# Reading mutations in a nanobody against RNA pseudouridine synthase

The target is a bacterial RNA pseudouridine synthase.

Target sequence: MKFRPPNQRHRPLSILHHEDSFVVVDKLPDFLSVPGRDADMDDCVVARIRELFPAARGSLAAHRLDMETSGLMVLGLTPDAHCHLSLQFEQRRVHKSYIALVEGIVEADAGHIELAFRVDVHNRPLQILDPIHGKRGITDWEVVERRPTNTRIRFIPHTGRTHQLRVHAAHPEGLGHPIIGDRLYGKPSSQGRMMLHSTTLTFHHPEDETQLKFEIPVPF

Starting nanobody, numbered sequentially along the chain: QVQLVESGGGLVQPGGSLRLSCAASGFPFSVYEMNWVRQPPGKGLEWVSGILGGDGLTTYADSVEGRFTIIRDNDKKMVYLQMTSLKTEDTAVYYCARYKGYIIGRKFKHEGQGTQVTVSS

Computed backbone of the complex, before any changes:
């Protein structure tokens, strides 16, 4: 059931902003945020950033995107900056939005999803609804555009649970409309990628607390 | 040391065309987003167009979309701005920049001297 990342070494990582203490990048779809478990799963955002910035120290990643998800990530280039950024995520001081294409026509214009999921230990990496033992995820959403067979949605997650937007989109108690190209929770797709992109990221500068906002175009 | 050197500006009539160039050095060019920003007479900097590293996705300000085309050549470390259907409102000093200036609380930055475009009869 595990999807292996394709060879992406021919595609460069895109850097939007770089300072001594942190970097903001646009992650490729079907590309790991951090190294995988297997020896051949070492091409990832963290590894690319260490190559580009050899002076970087620490674990770098303050948060992750799913392998299939593309878009904005921020990484700390020093242990202090990594710690500061990680605390911002933990304290919900980071604000993110995503654009997705979901299957079908979403009737309501906006909504709120609050559901608890956990890993299905017998069917990893699937996440399953469990109101008792799961971790609560919170997602607001709004329709951007309705198309003849699909809907463009802006997702605004307030938590960062594993596969959160994917399971909130697909589950009948959530949106009920899987993200197009989601191999786990939706239909297999001929489009070659999952249609989920991290488009805005707002956080505070790890040294001076200046509010920073980044936005990138959606590639679909 | 990062260097961005703009060229290709000049005087052109309304409706005319012009191609700006930006020669880049001192950084791993192919991974960086590159942008054109401009400063009209007596005004602050405004963003014109951007091109991402990696897949090279392009974006344009509403005022130039359909008239301007941003192009990058990673082998030559060059960014171009092909301008057509020029208007007097396009008169400005044009700069290339690595950063779009999406940062709240920080001003746009430019790293080169810029190149003057003047659109007038």
């Amino acid at each position: 059931m595990k999807f292996r990342p394709p060879n992406q070494r021919h595609r460069p990582l895109s850097i939007l902003h770089h300072e001594d203490s942190f970097v903001v990048v646009d992650k490729l779809p079907d590309f790991l945020s951090v190294p995988g478990r297997d020896a051949d799963m070492d091409d990832c955002v963290v590894a690319r950033i260490r190559e580009l910035f050899p002076a970087a120290r620490g674990s770098l990643a303050a948060h992750r995107l799913d392998m299939e998800t593309s878009g904005l990530m921020v990484l700390g280039l020093t242990p202090d900056a990594h710690c500061h950024l990680s605390l911002q995520f933990e304290q919900r001081r980071v604000h993110k939005s995503y654009i997705a294409l979901v299957e079908g026509i979403v009737e309501a214009d906006a909504g709120h999803i609050e559901l608890a999921f956990r890993v299905d230990v017998h069917n990893r990496p699937l996440q399953i609804l469990d109101p008792i033992h799961g971790k609560r995820g919170i997602t607001d959403w709004e329709v951007v555009e309705r198309r003849p067979t699909n809907t463009r949605i802006r997702f605004i997650p307030h938590t960062g649970r594993t596969h959160q937007l994917r399971v909130h989109a697909a589950h009948p108690e959530g949106l009920g409309h899987p993200i197009i190209g989601d191999r786990l929770y939706g239909k297999p797709s001929s489009q070659g990628r999952m249609m989920l992109h991290s488009t805005t990221l707002t956080f505070h500068h790890p040294e001076d607390e200046t509010q920073l906002k980044f936005e990138i175009p959606v590639p679909f | 040391q990062v260097q961005l050197v703009e060229s290709g500006g000049g005087l052109v009539q309304p409706g005319g065309s012009l191609r700006l160039s930006c020669a880049a050095s001192g950084f791993p060019f192919s991974v960086y987003e590159m942008n054109w920003v401009r400063q009209p007479p007596g005004k602050g900097l405004e963003w014109v167009s951007g091109i991402l590293g990696g897949d090279g996705l392009t974006t344009y300000a509403d005022s130039v979309e359909g008239r301007f085309t941003i192009i990058r050549d990673n082998d030559k470390k060059m960014v171009y701005l092909q301008m057509t259907s020029l208007k007097t409102e396009d008169t400005a000093v044009y700069y290339c920049a690595r950063y779009k200036g999406y940062i709240i609380g920080r001003k746009f930055k430019h790293e080169g001297q810029g190149t003057q475009v003047t659109v007038s009869s």

Every structure here, and every verdict on binding, comes from computation rather than measurement.

## Round 1: Position 32

With isoleucine in place of the binder's Tyr32, predicted binding is lower than for the starting design, which remains our reference. The tyrosine, in the first binding loop (CDR1), rests against Ile15 on a target strand. The variant has no reliable placement on the target, so its contacts cannot be read, but hydrophobicity alone seems insufficient here.

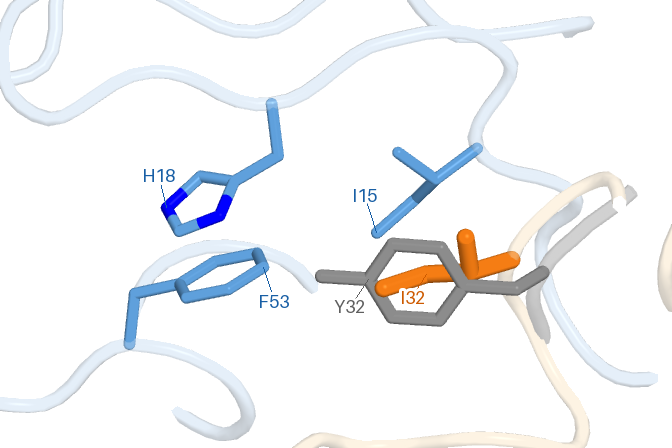
Isoleucine (orange) in place of the binder's Tyr32 (gray), with target Ile15, His18 and Phe53 in blue. Throughout, dashed lines are the polar contacts of just the one model drawn; the text goes by what most predictions agree on, which may be fewer bonds.

## Round 2: Positions 31 and 32

The binder bearing leucine in place of Val31 and asparagine in place of Tyr32 is predicted to underperform the reference by a wide margin. Val31 touches target Leu13, Ile15 and Leu52, and shares a backbone hydrogen bond with Ile15. No dependable complex emerges for the variant. Leucine may crowd this patch, or asparagine may cover it poorly; the pairing cannot tell us which. Neither is kept.

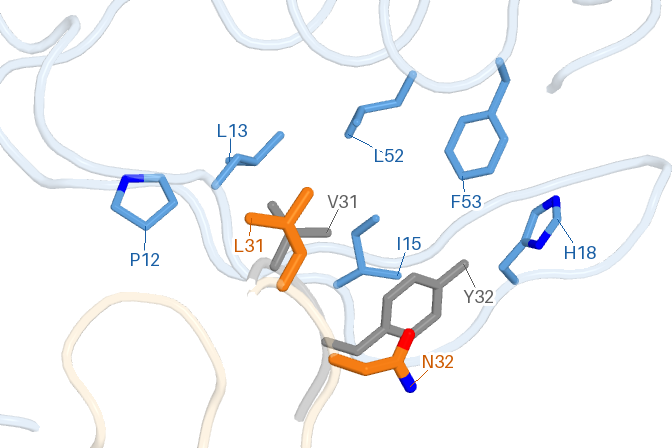
Leucine and asparagine in place of the binder's Val31 and Tyr32, with target Leu13, Ile15, His18 and Leu52.

## Round 3: Position 99

Histidine in place of the binder's Tyr99 has essentially no computed effect on binding. In the third binding loop (CDR3), tyrosine lies against target Leu16 and His17. The smaller ring keeps only His17, while the binder's Tyr32 gains a hydrogen bond to target His18. Loss and gain may cancel, and the reference stands.

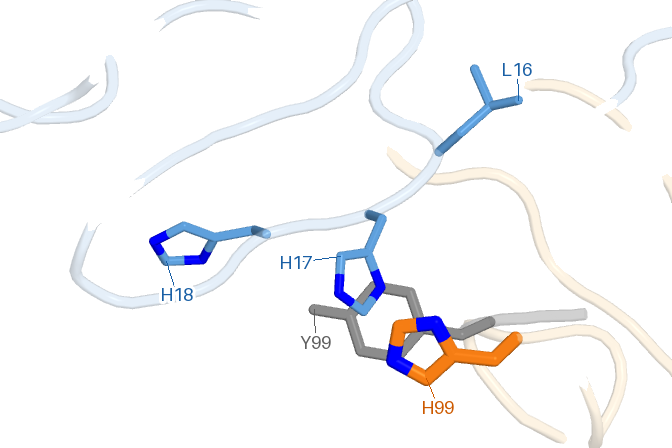
Histidine in place of the binder's Tyr99, with target Leu16, His17 and His18.

## Round 4: Positions 32 and 55

With asparagine in place of Tyr32 and tyrosine in place of Asp55, the nanobody is predicted to bind far worse. The mutations remove both the ring against target Ile15 and the charge in the second binding loop (CDR2) that pairs with target Arg11. Either loss could matter, and the variant's placement is too uncertain to reveal new contacts. Both mutations are dropped.

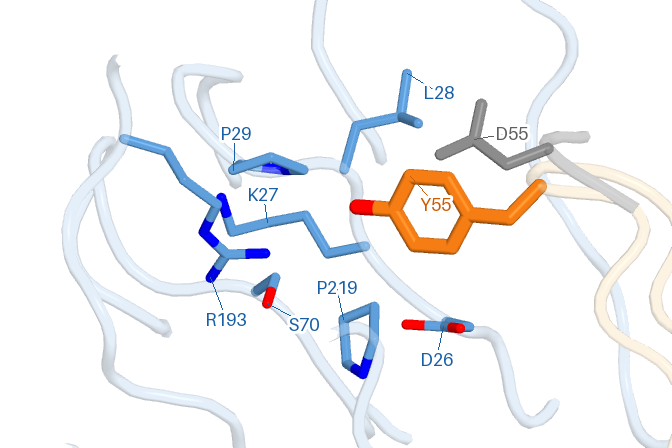
Tyrosine in place of the binder's Asp55, with target residues including Asp26, Leu28, Arg193 and Pro219.

## Round 5: Position 52

Modelled with the target, the variant with phenylalanine in place of the binder's Leu52 is seemingly a much weaker binder. This CDR2 leucine meets Pro217 in a target loop. An aromatic ring may be too bulky for the space, though there is no trustworthy bound structure to confirm that. Leucine stays.

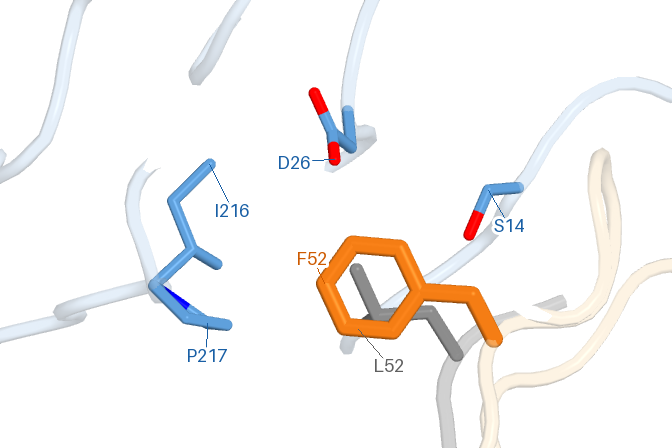
Phenylalanine in place of the binder's Leu52, with target Ser14, Asp26, Ile216 and Pro217.

## Round 6: Position 53

Leucine in place of Gly53 is expected to make the nanobody a far looser binder than the reference. The glycine's backbone, in CDR2, forms a hydrogen bond with target Ser14, whereas the variant finds no convincing binding position. A long, branched side chain plausibly obstructs this close approach. The reference is unchanged.

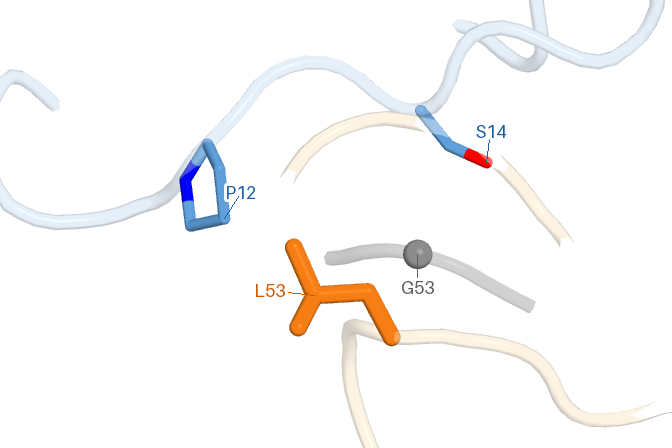
Leucine in place of the binder's Gly53, with target Pro12 and Ser14.

## Round 7: Positions 33 and 53

For the binder with alanine in place of Glu33 and proline in place of Gly53, predicted binding is higher. Alanine preserves the backbone hydrogen bond to target Ile15 and adds contact with target Leu16. Proline trades glycine's hydrogen bond to target Ser14 for packing against that residue. Elsewhere, the binder's Ile104 and Arg106 pick up target Gln211 and Thr210, respectively.

Alanine may suit its nonpolar neighbors better than charged glutamate, and compact proline may stiffen CDR2 without leucine's reach. Neither can be credited alone. The double mutant becomes the reference.

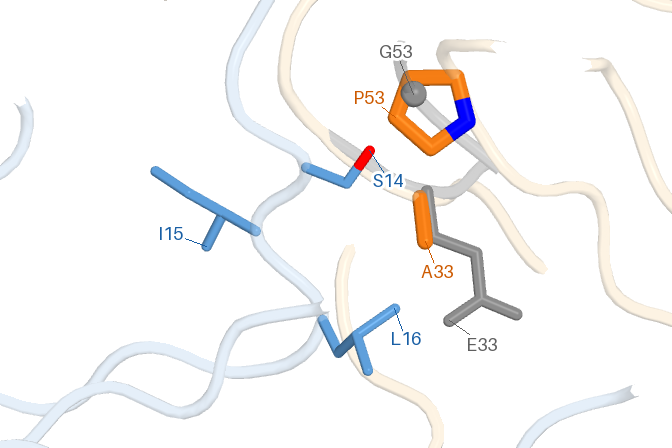
Alanine and proline in place of the binder's Glu33 and Gly53, with target Ser14, Ile15 and Leu16.

## Round 8: Positions 99 and 100

The binder bearing lysine in place of Tyr99 and histidine in place of Lys100 is predicted to perform like the reference. Tyr99 now contacts target His17 and His18, of which lysine retains only His17. Position 100 merely grazes the target with either side chain. A contact gained between the binder's Val31 and target Leu52 may offset the loss. Neither mutation carries forward.

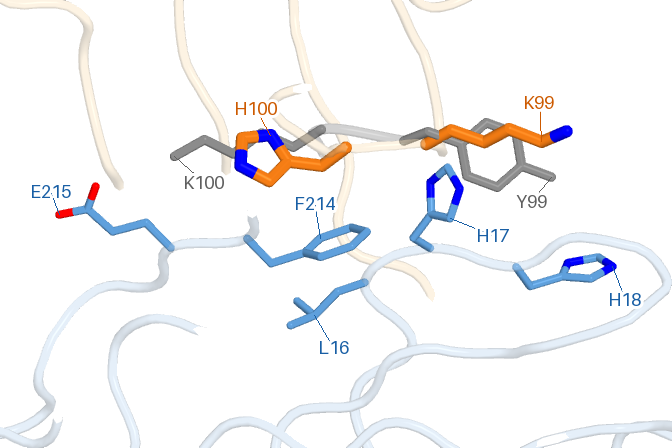
Lysine and histidine in place of the binder's Tyr99 and Lys100, with target Leu16, His17, His18, Phe214 and Glu215.

## Round 9: Position 104

Leucine in place of the binder's Ile104 is computed to be roughly neutral. This CDR3 isoleucine leans on target Gln211, while leucine makes no lasting contact with the target. That suggests the Gln211 contact contributes little. The reference keeps isoleucine.

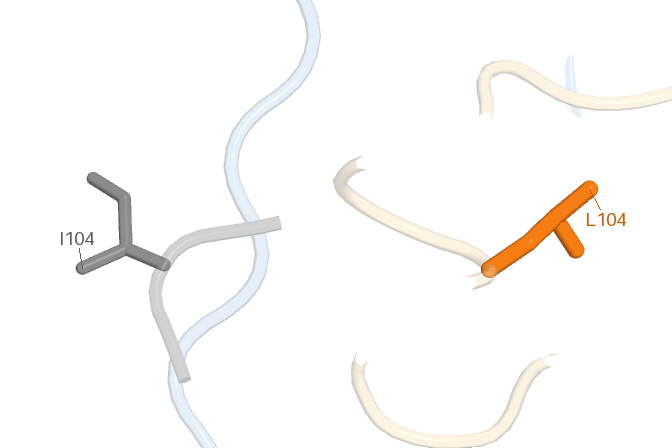
Leucine in place of the binder's Ile104, with the old binder superimposed on the new pose.

## Round 10: Position 32

With histidine in place of Tyr32, the nanobody is predicted to bind far worse. Both rings sit against target Ile15, so the contacts do not explain the drop. Taken with the isoleucine result, it suggests that this position needs a large aromatic surface. Tyrosine is retained.

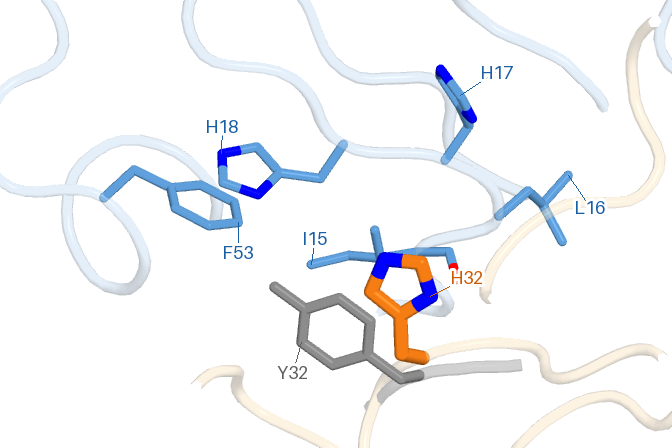
Histidine in place of the binder's Tyr32, with target Ile15 through His18 and Phe53.

## Round 11: Positions 57 and 100

In the modelled complex, the variant with isoleucine in place of Leu57 and methionine in place of Lys100 appears to be a weaker binder. Leu57, in CDR2, spans target Pro217 and Pro219, but isoleucine reaches only Pro217. Where lysine only brushes the surface, methionine settles against target Leu16, Phe214 and Ile216, and the binder's Tyr32 gains contact with target His18.

Added contacts therefore do not guarantee improvement. Losing Pro219 may outweigh them, although neither mutation is tested alone. Both are set aside.

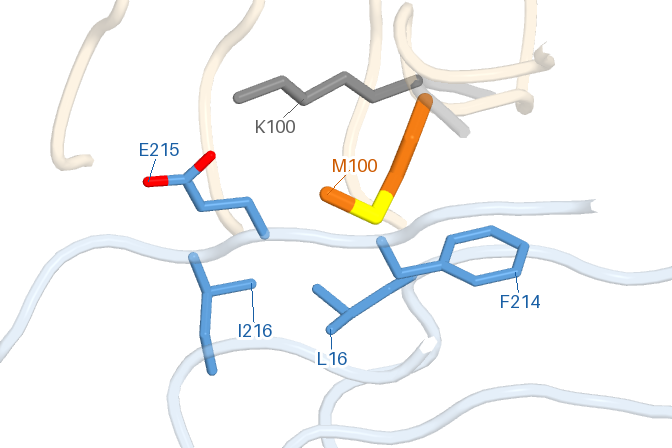
Methionine in place of the binder's Lys100, with target Leu16, Phe214, Glu215 and Ile216.

## Round 12: Position 106

Isoleucine in place of Arg106 is expected to leave the binder neither tighter nor looser. This CDR3 arginine forms salt bridges with target Glu19 and Asp208, hydrogen-bonds to His205, and touches His205 and Thr210. Isoleucine instead lies against target His17 and Leu212. Salt bridges carry a cost in displaced water, which may be why nonpolar packing can substitute for them. The reference keeps arginine.

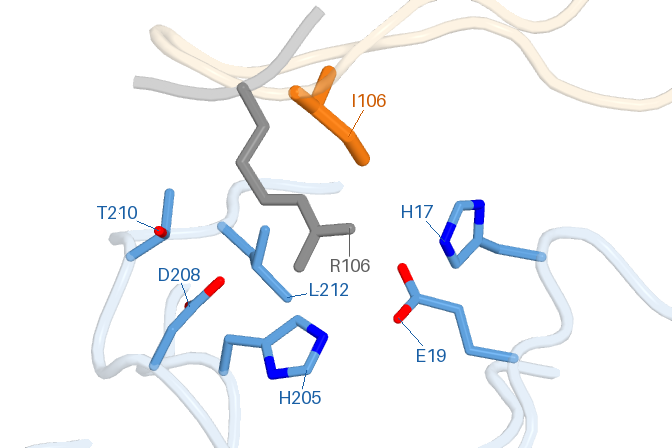
Isoleucine in place of the binder's Arg106, with target His17, Glu19, His205, Asp208, Thr210 and Leu212.

## Round 13: Position 99

With phenylalanine in place of the binder's Tyr99, predicted binding is much higher. The ring keeps target His17 and His18 and adds Leu16. The binder's Tyr32 also gains target His18, while the contacts from its Ile104 and Arg106 to target Gln211 and Thr210 disappear.

The mutation removes only a hydroxyl group. A wholly nonpolar ring probably sits more comfortably on this strand, which fits the lack of gain in the histidine and lysine variants. This design becomes the reference.

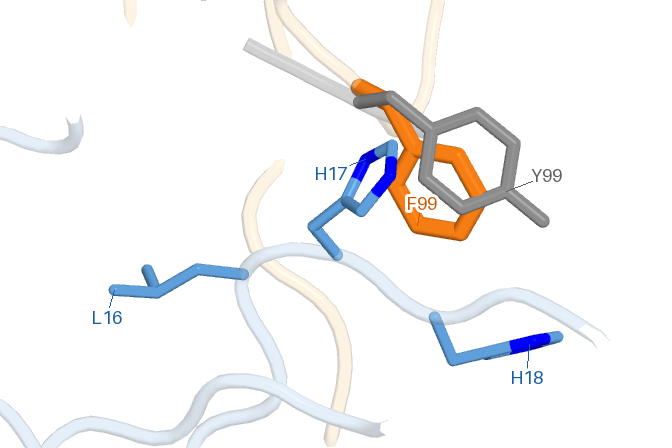
Phenylalanine in place of the binder's Tyr99, with target Leu16, His17 and His18.

## Round 14: Position 57

The binder bearing phenylalanine in place of Leu57 is predicted to fall far short of the reference. Like leucine, the ring touches target Pro217 and Pro219, but the binder's Leu52 loses its own contact with Pro217. The extra bulk may push that neighbor off their shared partner. Leucine stays.

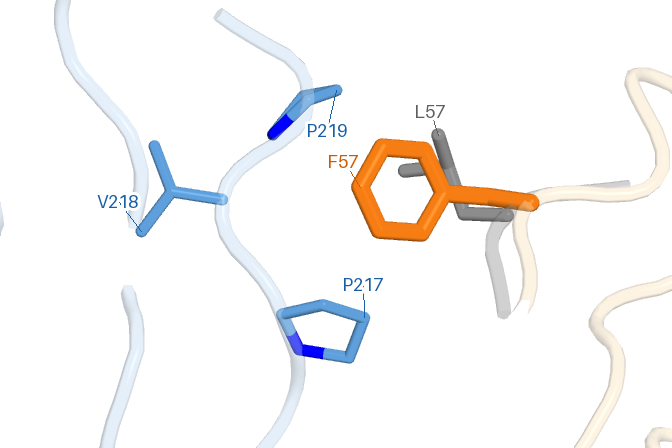
Phenylalanine in place of the binder's Leu57, with target Pro217, Val218 and Pro219.

## What this target wants from a binder

The best design is that of round 13, with alanine in place of Glu33, proline in place of Gly53 and phenylalanine in place of Tyr99. It is predicted to bind far better than the start, through a confidently modelled interface.

Final sequence: QVQLVESGGGLVQPGGSLRLSCAASGFPFSVYAMNWVRQPPGKGLEWVSGILPGDGLTTYADSVEGRFTIIRDNDKKMVYLQMTSLKTEDTAVYYCARFKGYIIGRKFKHEGQGTQVTVSS

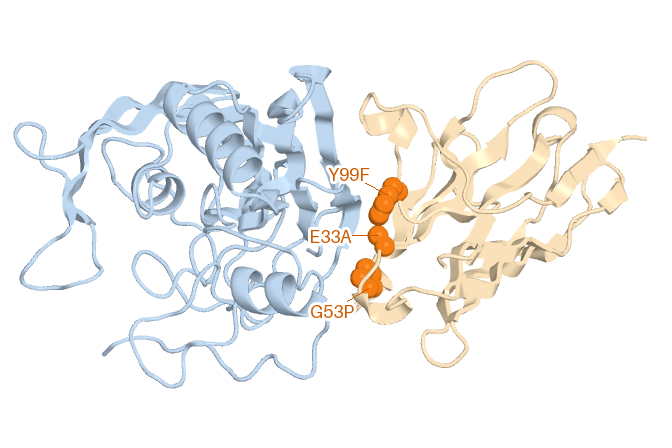
The final complex, with the target pale blue, the binder pale orange, and the side chains of its Ala33, Pro53 and Phe99 as orange spheres.

The predictions favor a binder that covers the target strand from Ile15 to His18. Binder positions 31 and 33 supply backbone hydrogen bonds, while tyrosine at 32 and phenylalanine at 99 supply aromatic packing. Alanine at 33 and proline at 53 are favored as a pair. Leucines at 52 and 57 suit the target loop around Pro217, and the binder's Asp55 pairs with target Arg11, though that bridge's value is not isolated.

CDR3 offers some predicted latitude, accepting isoleucine or leucine at 104 and arginine or isoleucine at 106. The predictions argue against smaller side chains at 32, leucine at 53, and a bulky aromatic ring at 52 or 57.